Engineer: An arginine on a helix of the target, a cyanobacterial ricin B lectin domain-containing protein, sits against two heavy-chain loops of this antibody Fv.

The target is: MPTLNGSYILKAEGAPTGVIDGKVYALLFEEQQSPEKWAITPVPASNEGVVTIQTSDRSKAWTVSSDQEQEQITVEGLNSNSPAPNQVFRIVWPEPDENRLIQLLTNSSSYGIGRNRIEDRSLLPKRIVSRPDGTEIPVWVCEALR

The starting design is: VH: QVQLQESGPGLVKPSETLSLTCTVSGFSVSDYVWHWVRQAPGKGLEWLGVIDNDGRTHYNTPFTSRLTISVDTSKNQFSLKLSSVTAADTAVYYCARKSSSYFEHWGQGTLVTVSS VL: EIVLTQSPDFQSVTPKEKVTITCRASQSVYYDLHWYQQKPDQSPKLLIKHVSFLQSGIPSRFSGSGSGTDFTLTINSLEAEDAATYYCQQGSGVTTTFGQGTKLEIK

Here is the predicted structure of the unmutated complex.
């Protein structure tokens, strides 16, 4: 059973992710912004694969403001002893032998998390959103840092 | 279904400008980003650059001073101009659409020969 | 700048044999590594995306493996129609590079 606990680069369809104005984006060029080094921590006393995803300084965490599709993931303040239900996410491993290849889901309604496809026509940073129900769940590349 | 078709002159003189157009059908050129890739005879594939729906571009480093990619939404086309060509620019030129980090849709390719 | 180096450059192969082609990246490309087949006078055709995911319509005799810097394309029981040049490609962000290619011919 793979476990994510530590510091990671998360790539959405080849693009590393980071924070612009409190919101999570896929970054298409290195000169646009340095990627965030996400701190991923298992939630104690939860099902396996339930995690928080925080900024590198651990001051803010991935947050989905409502449990609906097409909601952009933001970073908000976190009570580390009691994460809010909209600040915990589920990790699924689509290939059991490849622990660095993951899918990310909203915890309650299991929406896949990925790039907003409407924005695929632009070279600007791409919003990371809860994807529409019934669409293909995107696969992320999770690169562990030392 | 998506179709991409390159067009332009097959022969260009040294020091002149190579100019190609890719006509897109099945999708609006405004809905995706678009790439140019070339292949010299007997050689491998070389990525040239990309353009988005608002005309923003990113070019492969060796070509930044000579390459211009543009889009014409009214004709559903995007285009390539490569200035100051030499024999080293002789190649088959492909237009392509990238999905995620890979190229799923390619044009047929058009050979451009740089010769006196 | 990421350089992809394929091996071998050329291979003459017998039908029904297993063929392996390698691609080595100069720095980690993690899982953003893809494989293409190109036949003479044709555009490249996507075979495998994200290291190991077969593109729709591609025969199951094709497979891919690896991670990080070392990747392999395998053709299990080669067929005559598989004579072609094969390229690996990395595509992080909007920039991209291709390997130099591996040409397979049938004996």
């Amino acid at each position: 059973m793979p476990t994510l606990n530590g510091s990671y680069i998360l790539k959405a369809e080849g693009a590393p992710t980071g924070v612009i104005d409190g919101k999570v984006y896929a970054l298409l060029f290195e000169e646009q912004q340095s990627p965030e080094k996400w701190a991923i921590t298992p939630v104690p006393a939860s099902n396996e694969g339930v995690v928080t995803i925080q900024t590198s300084d651990r001051s803010k965490a991935w947050t989905v403001s409502s449990d609906q599709e097409q909601e952009q993931i933001t970073v908000e303040g976190l009570n580390s002893n009691s994460p809010a239900p909209n600040q915990v996410f589920r990790i699924v491993w689509p290939e059991p032998d490849e622990n660095r290849l993951i899918q990310l889901l909203t915890n309650s309604s299991s929406y896949g998390i990925g790039r907003n496809r409407i924005e695929d026509r632009s070279l600007l940073p791409k919003r990371i959103v809860s994807r529409p129900d019934g669409t293909e769940i995107p696969v992320w590349v999770c690169e562990a840092l030392r | 279904q998506v179709q991409l078709q390159e067009s332009g002159p097959g022969l260009v003189k040294p020091s002149e400008t190579l100019s190609l157009t890719c006509t897109v059908s099945g999708f609006s050129v405004s809905d995706y980003v678009w790439h140019w890739v070339r292949q010299a005879p007997g050689k491998g594939l070389e990525w040239l650059g990309v353009i988005d729906n608002d005309g923003r571009t990113h070019y492969n480093t060796p070509f930044t001073s000579r390459l211009t990619i543009s889009v014409d939404t009214s004709k559903n086309q995007f285009s390539l101009k490569l200035s100051s060509v030499t024999a080293a620019d002789t190649a088959v030129y492909y237009c392509a659409r990238k999905s995620s980090s890979y190229f799923e849709h390619w044009g047929q390719g058009t050979l451009v020969t740089v010769s006196s | 700048e990421i350089v992809l180096t394929q091996s071998p450059d050329f291979q003459s192969v017998t039908p029904k044999e297993k063929v392996t082609i390698t691609c080595r990246a100069s720095q980690s490309v993690y899982y953003d590594l893809h494989w293409y087949q190109q036949k003479p006078d044709q555009s490249p055709k996507l075979l495998i995306k994200h290291v190991s995911f077969l593109q729709s319509g591609i025969p199951s005799r094709f497979s891919g493996s690896g991670s990080g810097t070392d990747f392999t394309l395998t053709i299990n029981s080669l067929e005559a129609e598989d004579a072609a040049t094969y390229y690996c490609q990395q595509g992080s962000g909007v920039t991209t590079t291709f390997g130099q290619g591996t040409k397979l011919e049938i004996k």

How do they meet?

Analyst: All structures and binding changes here are computed predictions, not laboratory measurements. With each chain numbered sequentially, that arginine is R121. The heavy chain covers target R121 through L124, the light chain faces target G14 and the patch around R100, and both reach target F29. The best design so far serves as the reference.

Engineer: Light-chain D32, in CDR-L1, grazes target K11 and G14. Does D32Q damage the interface?

Analyst: Yes, predicted binding suffers. No reliable pose emerges, but losing a negative charge near target K11 is a plausible cause.

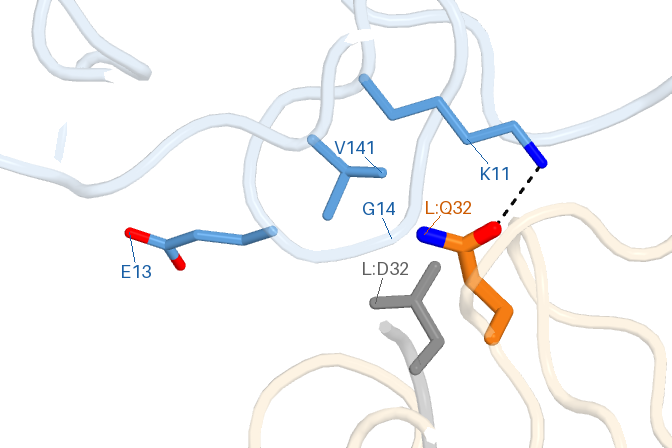
Light-chain D32Q near target K11 and G14, with the old side chain gray, the new one orange and target residues blue. Each close-up shows one of several predicted models, with close polar atoms joined by dashes; the description keeps to bonds found in a majority of the models.

Engineer: Heavy-chain D31 in CDR-H1 forms a salt bridge with target R121, and heavy-chain H58 in CDR-H2 rests against target F29. Is binding worse or better with D31N plus H58S?

Analyst: Worse, the prediction says, with the pose uncertain. Removing either the charge or the ring could be responsible.

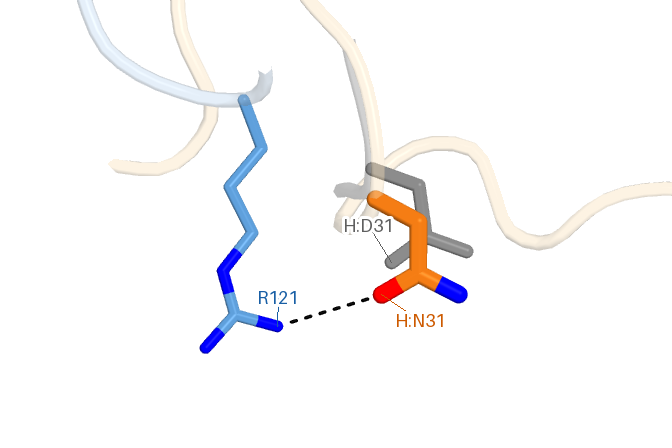
Heavy-chain D31N beside target R121.

Engineer: Heavy-chain H58Y alone swaps the ring beside target F29. Is that a worse binder than the reference?

Analyst: Yes, it is predicted to bind worse, and there are no trustworthy contacts to explain why. The starting design remains the reference.

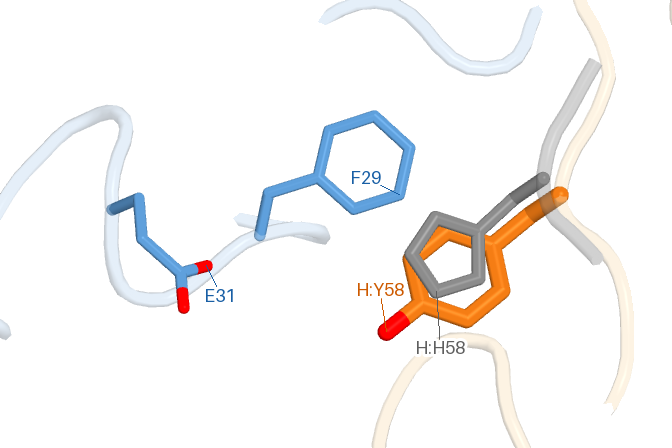
Heavy-chain H58Y with target F29 and E31.

Engineer: Heavy-chain V33 lies against target R121, S122 and L123. Light-chain Y31 hydrogen-bonds to target E98 and R100 and touches L101 and V141. I need at least the reference's binding. Does heavy-chain V33I with light-chain Y31G clear that bar?

Analyst: Yes, it is predicted to surpass it and becomes the reference. Isoleucine keeps valine's partners, while glycine only skims target R100 and V141. Fuller packing or relief from a bulky tyrosine might help, but this variant cannot separate them.

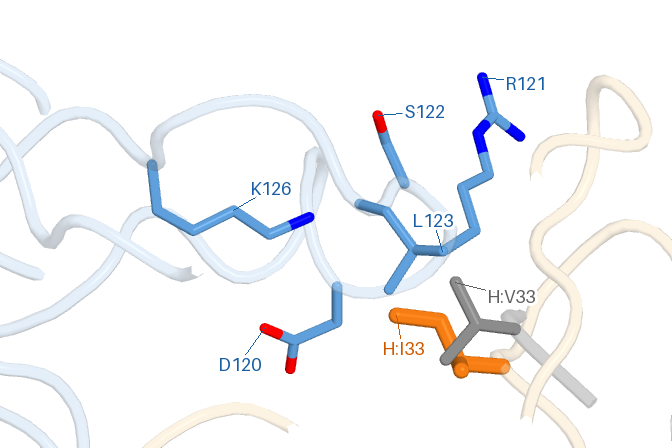
Heavy-chain V33I against target R121, S122 and L123.

Engineer: Light-chain F53, in CDR-L2, contacts target E95 and L101. Does F53I harm the interface?

Analyst: No, modelled binding benefits, and the mutation is kept. Isoleucine retains both contacts and adds target E98, so a smaller, branched side chain may fit this patch more closely.

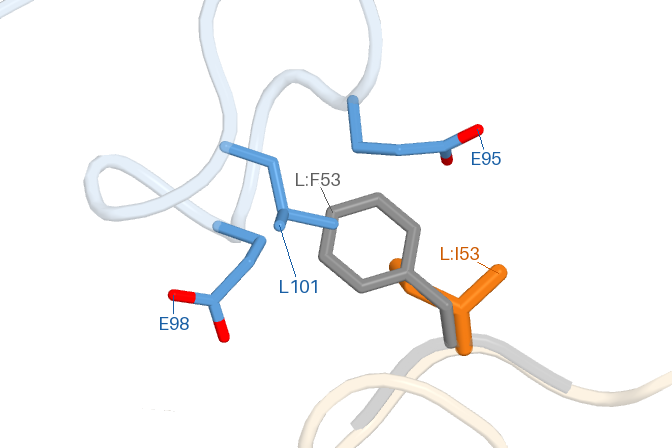
Light-chain F53I near target E95, E98 and L101, with the old binder laid onto the new pose.

Engineer: Heavy-chain H58 touches target F29, and light-chain V51 touches target R100. Which way does binding go with heavy-chain H58F and light-chain V51E?

Analyst: Far better, by prediction, so both carry forward. Phenylalanine stays against target F29, plausibly a good nonpolar pairing, and glutamate forms a salt bridge with target R100. Light-chain Y30 gains a backbone hydrogen bond to target K11, while light-chain V94 loses target L123. This comparison alone credits neither mutation.

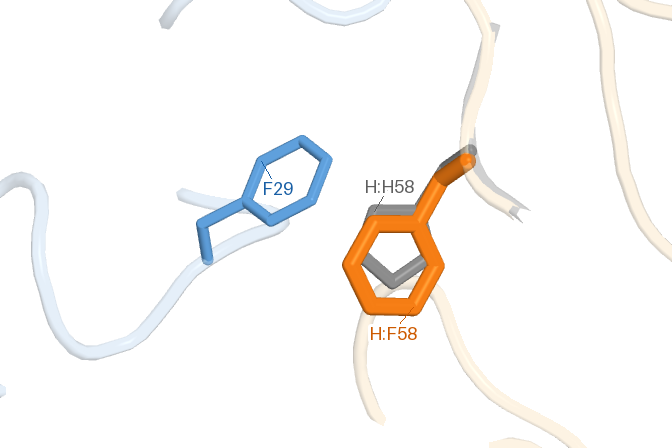
Heavy-chain H58F beside target F29.

Engineer: Heavy-chain I33 contacts target R121 through L123, and heavy-chain N53 lies against R121, their backbones hydrogen-bonded. Is the binder worse after I33V with N53S?

Analyst: No, it is expected to bind about the same, and the reference stands. Those contacts persist, and serine adds a hydrogen bond to the backbone of target R121. The mutations may be neutral or may offset each other.

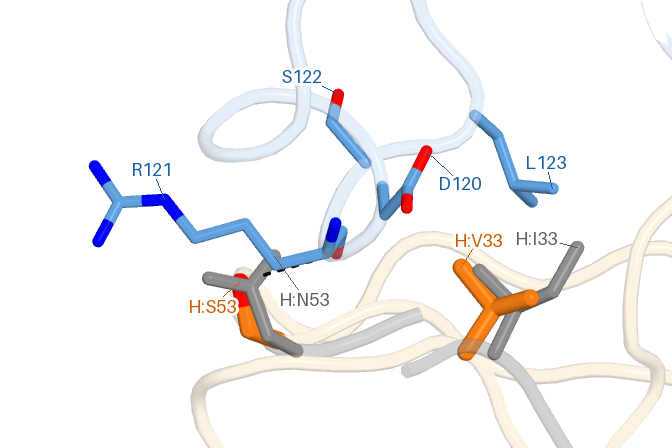
Heavy-chain I33V and N53S along target D120 through L123.

Engineer: Heavy-chain D31 now only brushes target D120 and R121, while heavy-chain S100 in CDR-H3 sits against target E13. Does D31Q with S100Y at least match the reference?

Analyst: No, predicted binding falls far short, with no dependable pose. Tyrosine may crowd a space suited to serine, or the lost charge may matter.

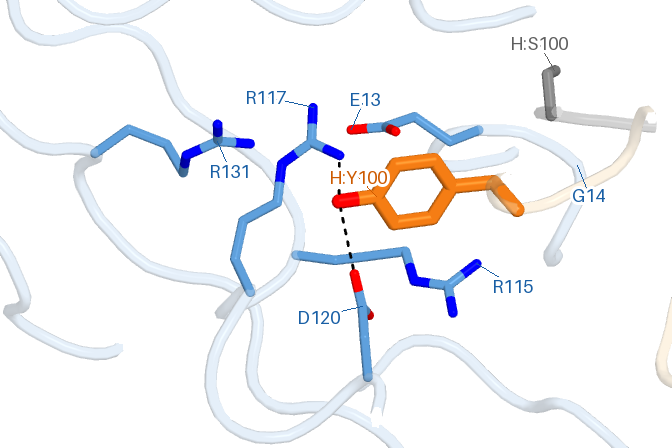
Heavy-chain S100Y among target E13, R115 and R117.

Engineer: Light-chain E51V gives up the salt bridge with target R100 and restores valine. Does that damage the interface?

Analyst: No, it benefits predicted binding and gives a new reference. Valine leans on target R100, and light-chain S92 replaces Y30 in hydrogen-bonding to target K11. The salt bridge may not repay the cost of stripping water from its charges. This also isolates heavy-chain H58F as the source of the earlier large gain.

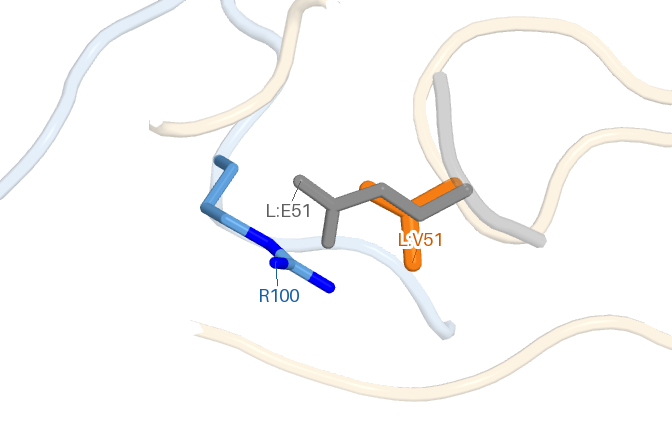
Light-chain E51V beside target R100.

Engineer: Heavy-chain S30 just reaches target R121, and heavy-chain I33 now contacts R121 and S122. Do S30Y and I33F together make binding worse or better?

Analyst: Far worse, as modelled. The pose is unresolved, so I can only infer that one or both rings are too bulky beside the target helix.

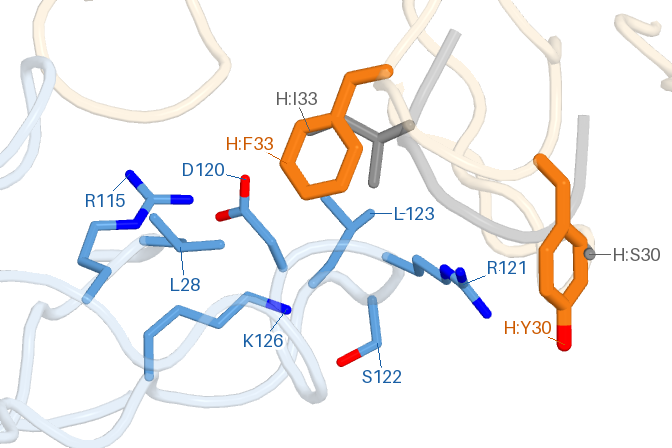
Heavy-chain S30Y and I33F around target D120 through L123.

Engineer: Heavy-chain I33V alone trims the side chain facing target R121 and S122. Does it bind worse than the reference?

Analyst: Yes, it is computed to bind worse, so isoleucine stays. Valine touches both residues and target L123 too, so the contacts don't explain the loss.

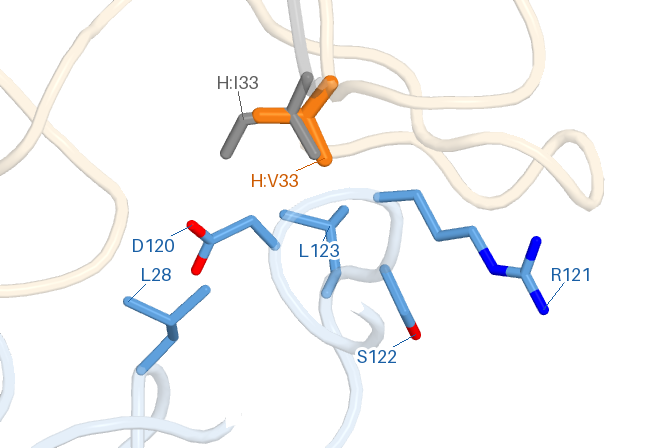
Heavy-chain I33V with target R121, S122 and L123.

Engineer: Heavy-chain T57 grazes target L123, heavy-chain F58 meets target F29, and light-chain Y30 lies against target K11 and E143. Does a variant with heavy-chain T57S and F58G plus light-chain Y30H meet the reference's standard?

Analyst: No, it is expected to fall short. Histidine keeps tyrosine's partners, but serine and glycine only skim target F29 and L123. Lost aromatic packing is the likeliest cause, though it isn't isolated.

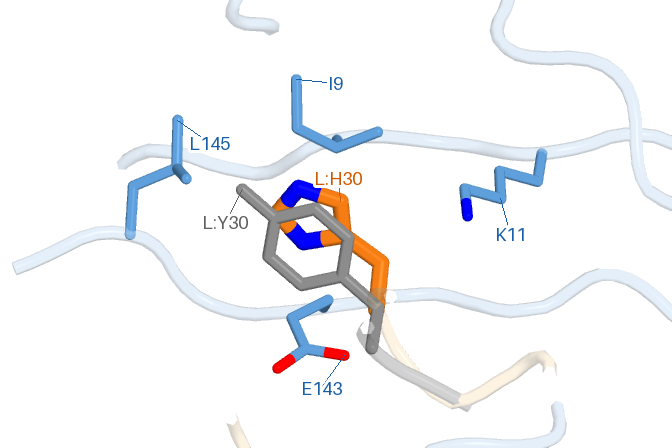
Light-chain Y30H near target K11 and E143.

Engineer: Heavy-chain D31 lightly contacts target D120 and R121, and heavy-chain R56 lies along target L124. Does D31N with R56Y hurt the interface?

Analyst: Yes, predicted binding suffers badly, and no credible pose remains. Each variant removing that aspartate loses, which suggests its charge matters, but each carries a second mutation.

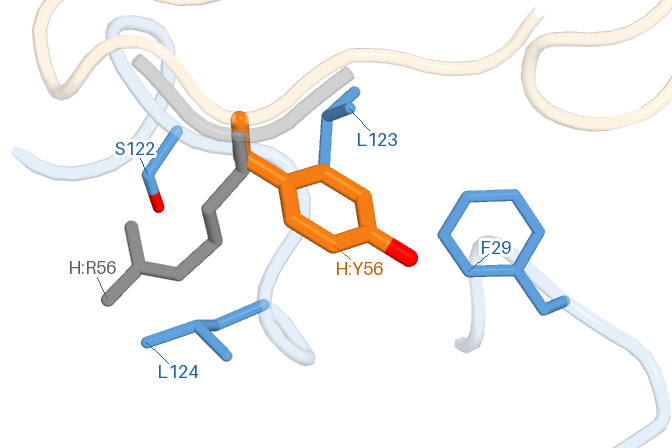
Heavy-chain R56Y near target L123 and L124.

Engineer: Heavy-chain N53 holds target R121, while light-chain G31 scarcely reaches target V141 and E143. Is binding better or worse with heavy-chain N53Y and light-chain G31Y?

Analyst: Much worse, in the prediction. The heavy-chain tyrosine keeps the backbone bond and adds target S122. The light-chain tyrosine contacts target R100, which light-chain V51 loses. That displacement may be costly, though either ring could be at fault.

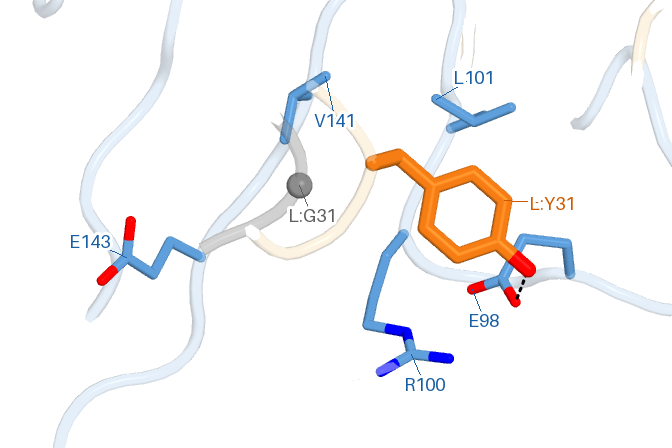
Light-chain G31Y among target R100, V141 and E143.

Engineer: Heavy-chain Y32 brushes target D120 and R121. Heavy-chain D52 touches target S122 and L123, hydrogen-bonding to the latter's backbone. Light-chain G93, in CDR-L3, shares a backbone hydrogen bond with target G14. Is the binder worse after heavy-chain Y32R and D52N with light-chain G93K?

Analyst: Yes, it is predicted to bind far worse and has no convincing pose. All three mutations shift the charge toward positive, which may suit a site bearing several arginines poorly.

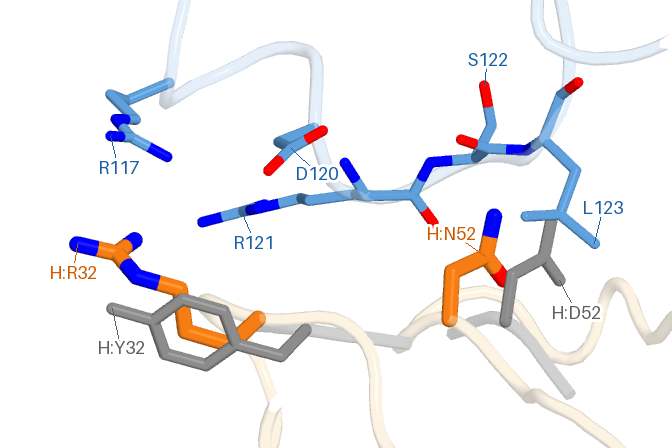
Heavy-chain Y32R and D52N around target D120 through L123.

Engineer: Heavy-chain N53 contacts target R121. Light-chain V94 rests on target L28 and F29, with a backbone bond to L28. Does heavy-chain N53T with light-chain V94G do at least as well as the reference?

Analyst: No, modelled binding falls short. Threonine preserves the target R121 contacts, but glycine keeps only its backbone bond. Light-chain T95 picks up target F29, and light-chain I53 loses target E98. The missing valine packing probably contributes.

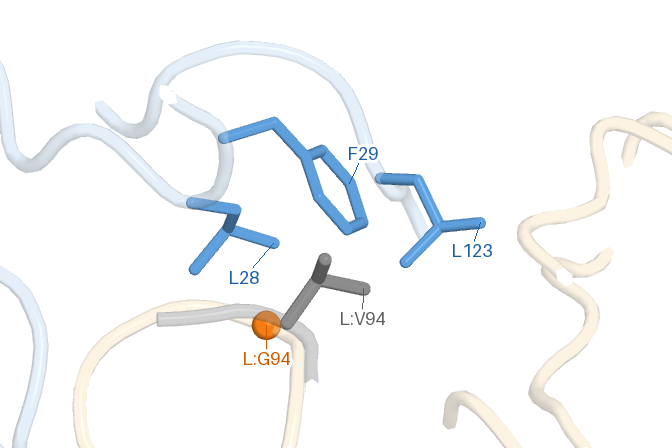
Light-chain V94G beside target L28, F29 and L123.

Engineer: Heavy-chain N53 and light-chain G93 bond to the backbones of target R121 and G14, respectively, and heavy-chain F58 meets target F29. Do heavy-chain N53V and F58Y with light-chain G93V damage the interface?

Analyst: No, predicted binding benefits, and all three are kept. Those contacts survive, and light-chain V93 adds packing against target L28. Heavy-chain I33 and S99 gain backbone hydrogen bonds to target D120 and R115, respectively. Light-chain I53 loses target E98, and light-chain S92 and V94 lose their bonds to target K11 and L28. The added packing may help, but no mutation is isolated. Since heavy-chain H58Y loses in the starting design, this tyrosine may depend on its surroundings or simply be carried by its companions.

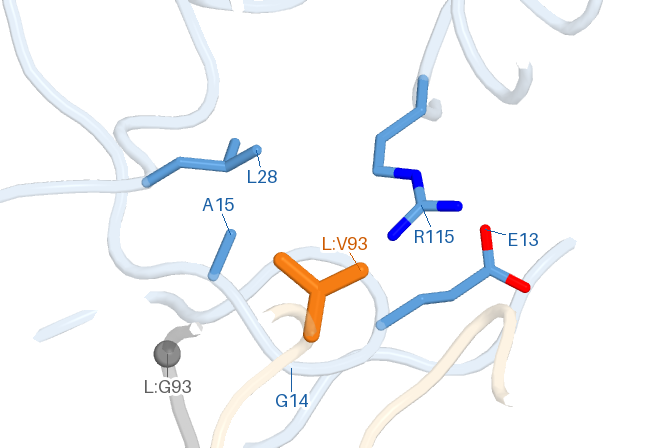
Light-chain G93V near target G14 and L28, with the old binder laid onto the new pose.

Engineer: Which design ranks highest overall?

Analyst: That variant, which has a confident modelled interface and is predicted to bind far better than the start. It carries heavy-chain V33I, N53V and H58Y, and light-chain Y31G, F53I and G93V.

Its sequence is: VH: QVQLQESGPGLVKPSETLSLTCTVSGFSVSDYIWHWVRQAPGKGLEWLGVIDVDGRTYYNTPFTSRLTISVDTSKNQFSLKLSSVTAADTAVYYCARKSSSYFEHWGQGTLVTVSS VL: EIVLTQSPDFQSVTPKEKVTITCRASQSVYGDLHWYQQKPDQSPKLLIKHVSILQSGIPSRFSGSGSGTDFTLTINSLEAEDAATYYCQQGSVVTTTFGQGTKLEIK

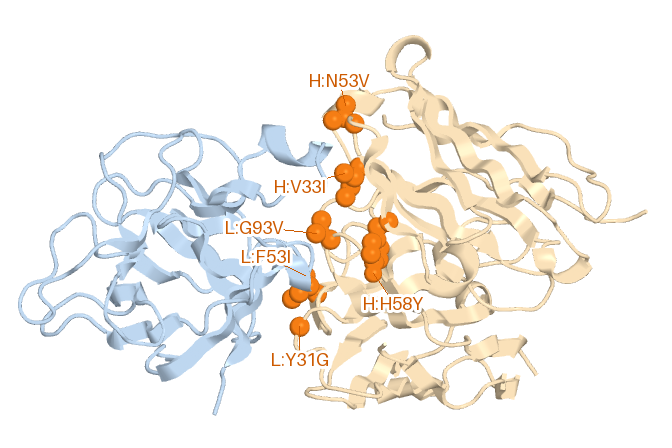
The final complex, with the target pale blue, the binder pale orange and side chains that differ from the start as orange spheres.

Engineer: What does this target want from a binder?

Analyst: The predictions favor backbone hydrogen bonds surrounded by medium-sized nonpolar side chains. Heavy-chain D31, I33, D52 and V53 hold the target backbone from D120 to L123, with isoleucine preferred over valine at 33, while heavy-chain V50 and R56 cover target L123 and L124. Target F29 suits an aromatic ring at heavy-chain 58, where phenylalanine has the clearest support.

On the light chain, they favor aspartate at 32 facing target K11, valine over glutamate at 51 against target R100, and isoleucine at 53 against target E95 and L101. The best design also has glycine at light-chain 31 and valines at 93 and 94 against target L28.

With less certainty, because the mutations come in groups, the predictions argue against adding large rings beside target R121 or E13, neutralizing heavy-chain D31 or D52, and cutting heavy-chain 58 or light-chain 94 down to glycine.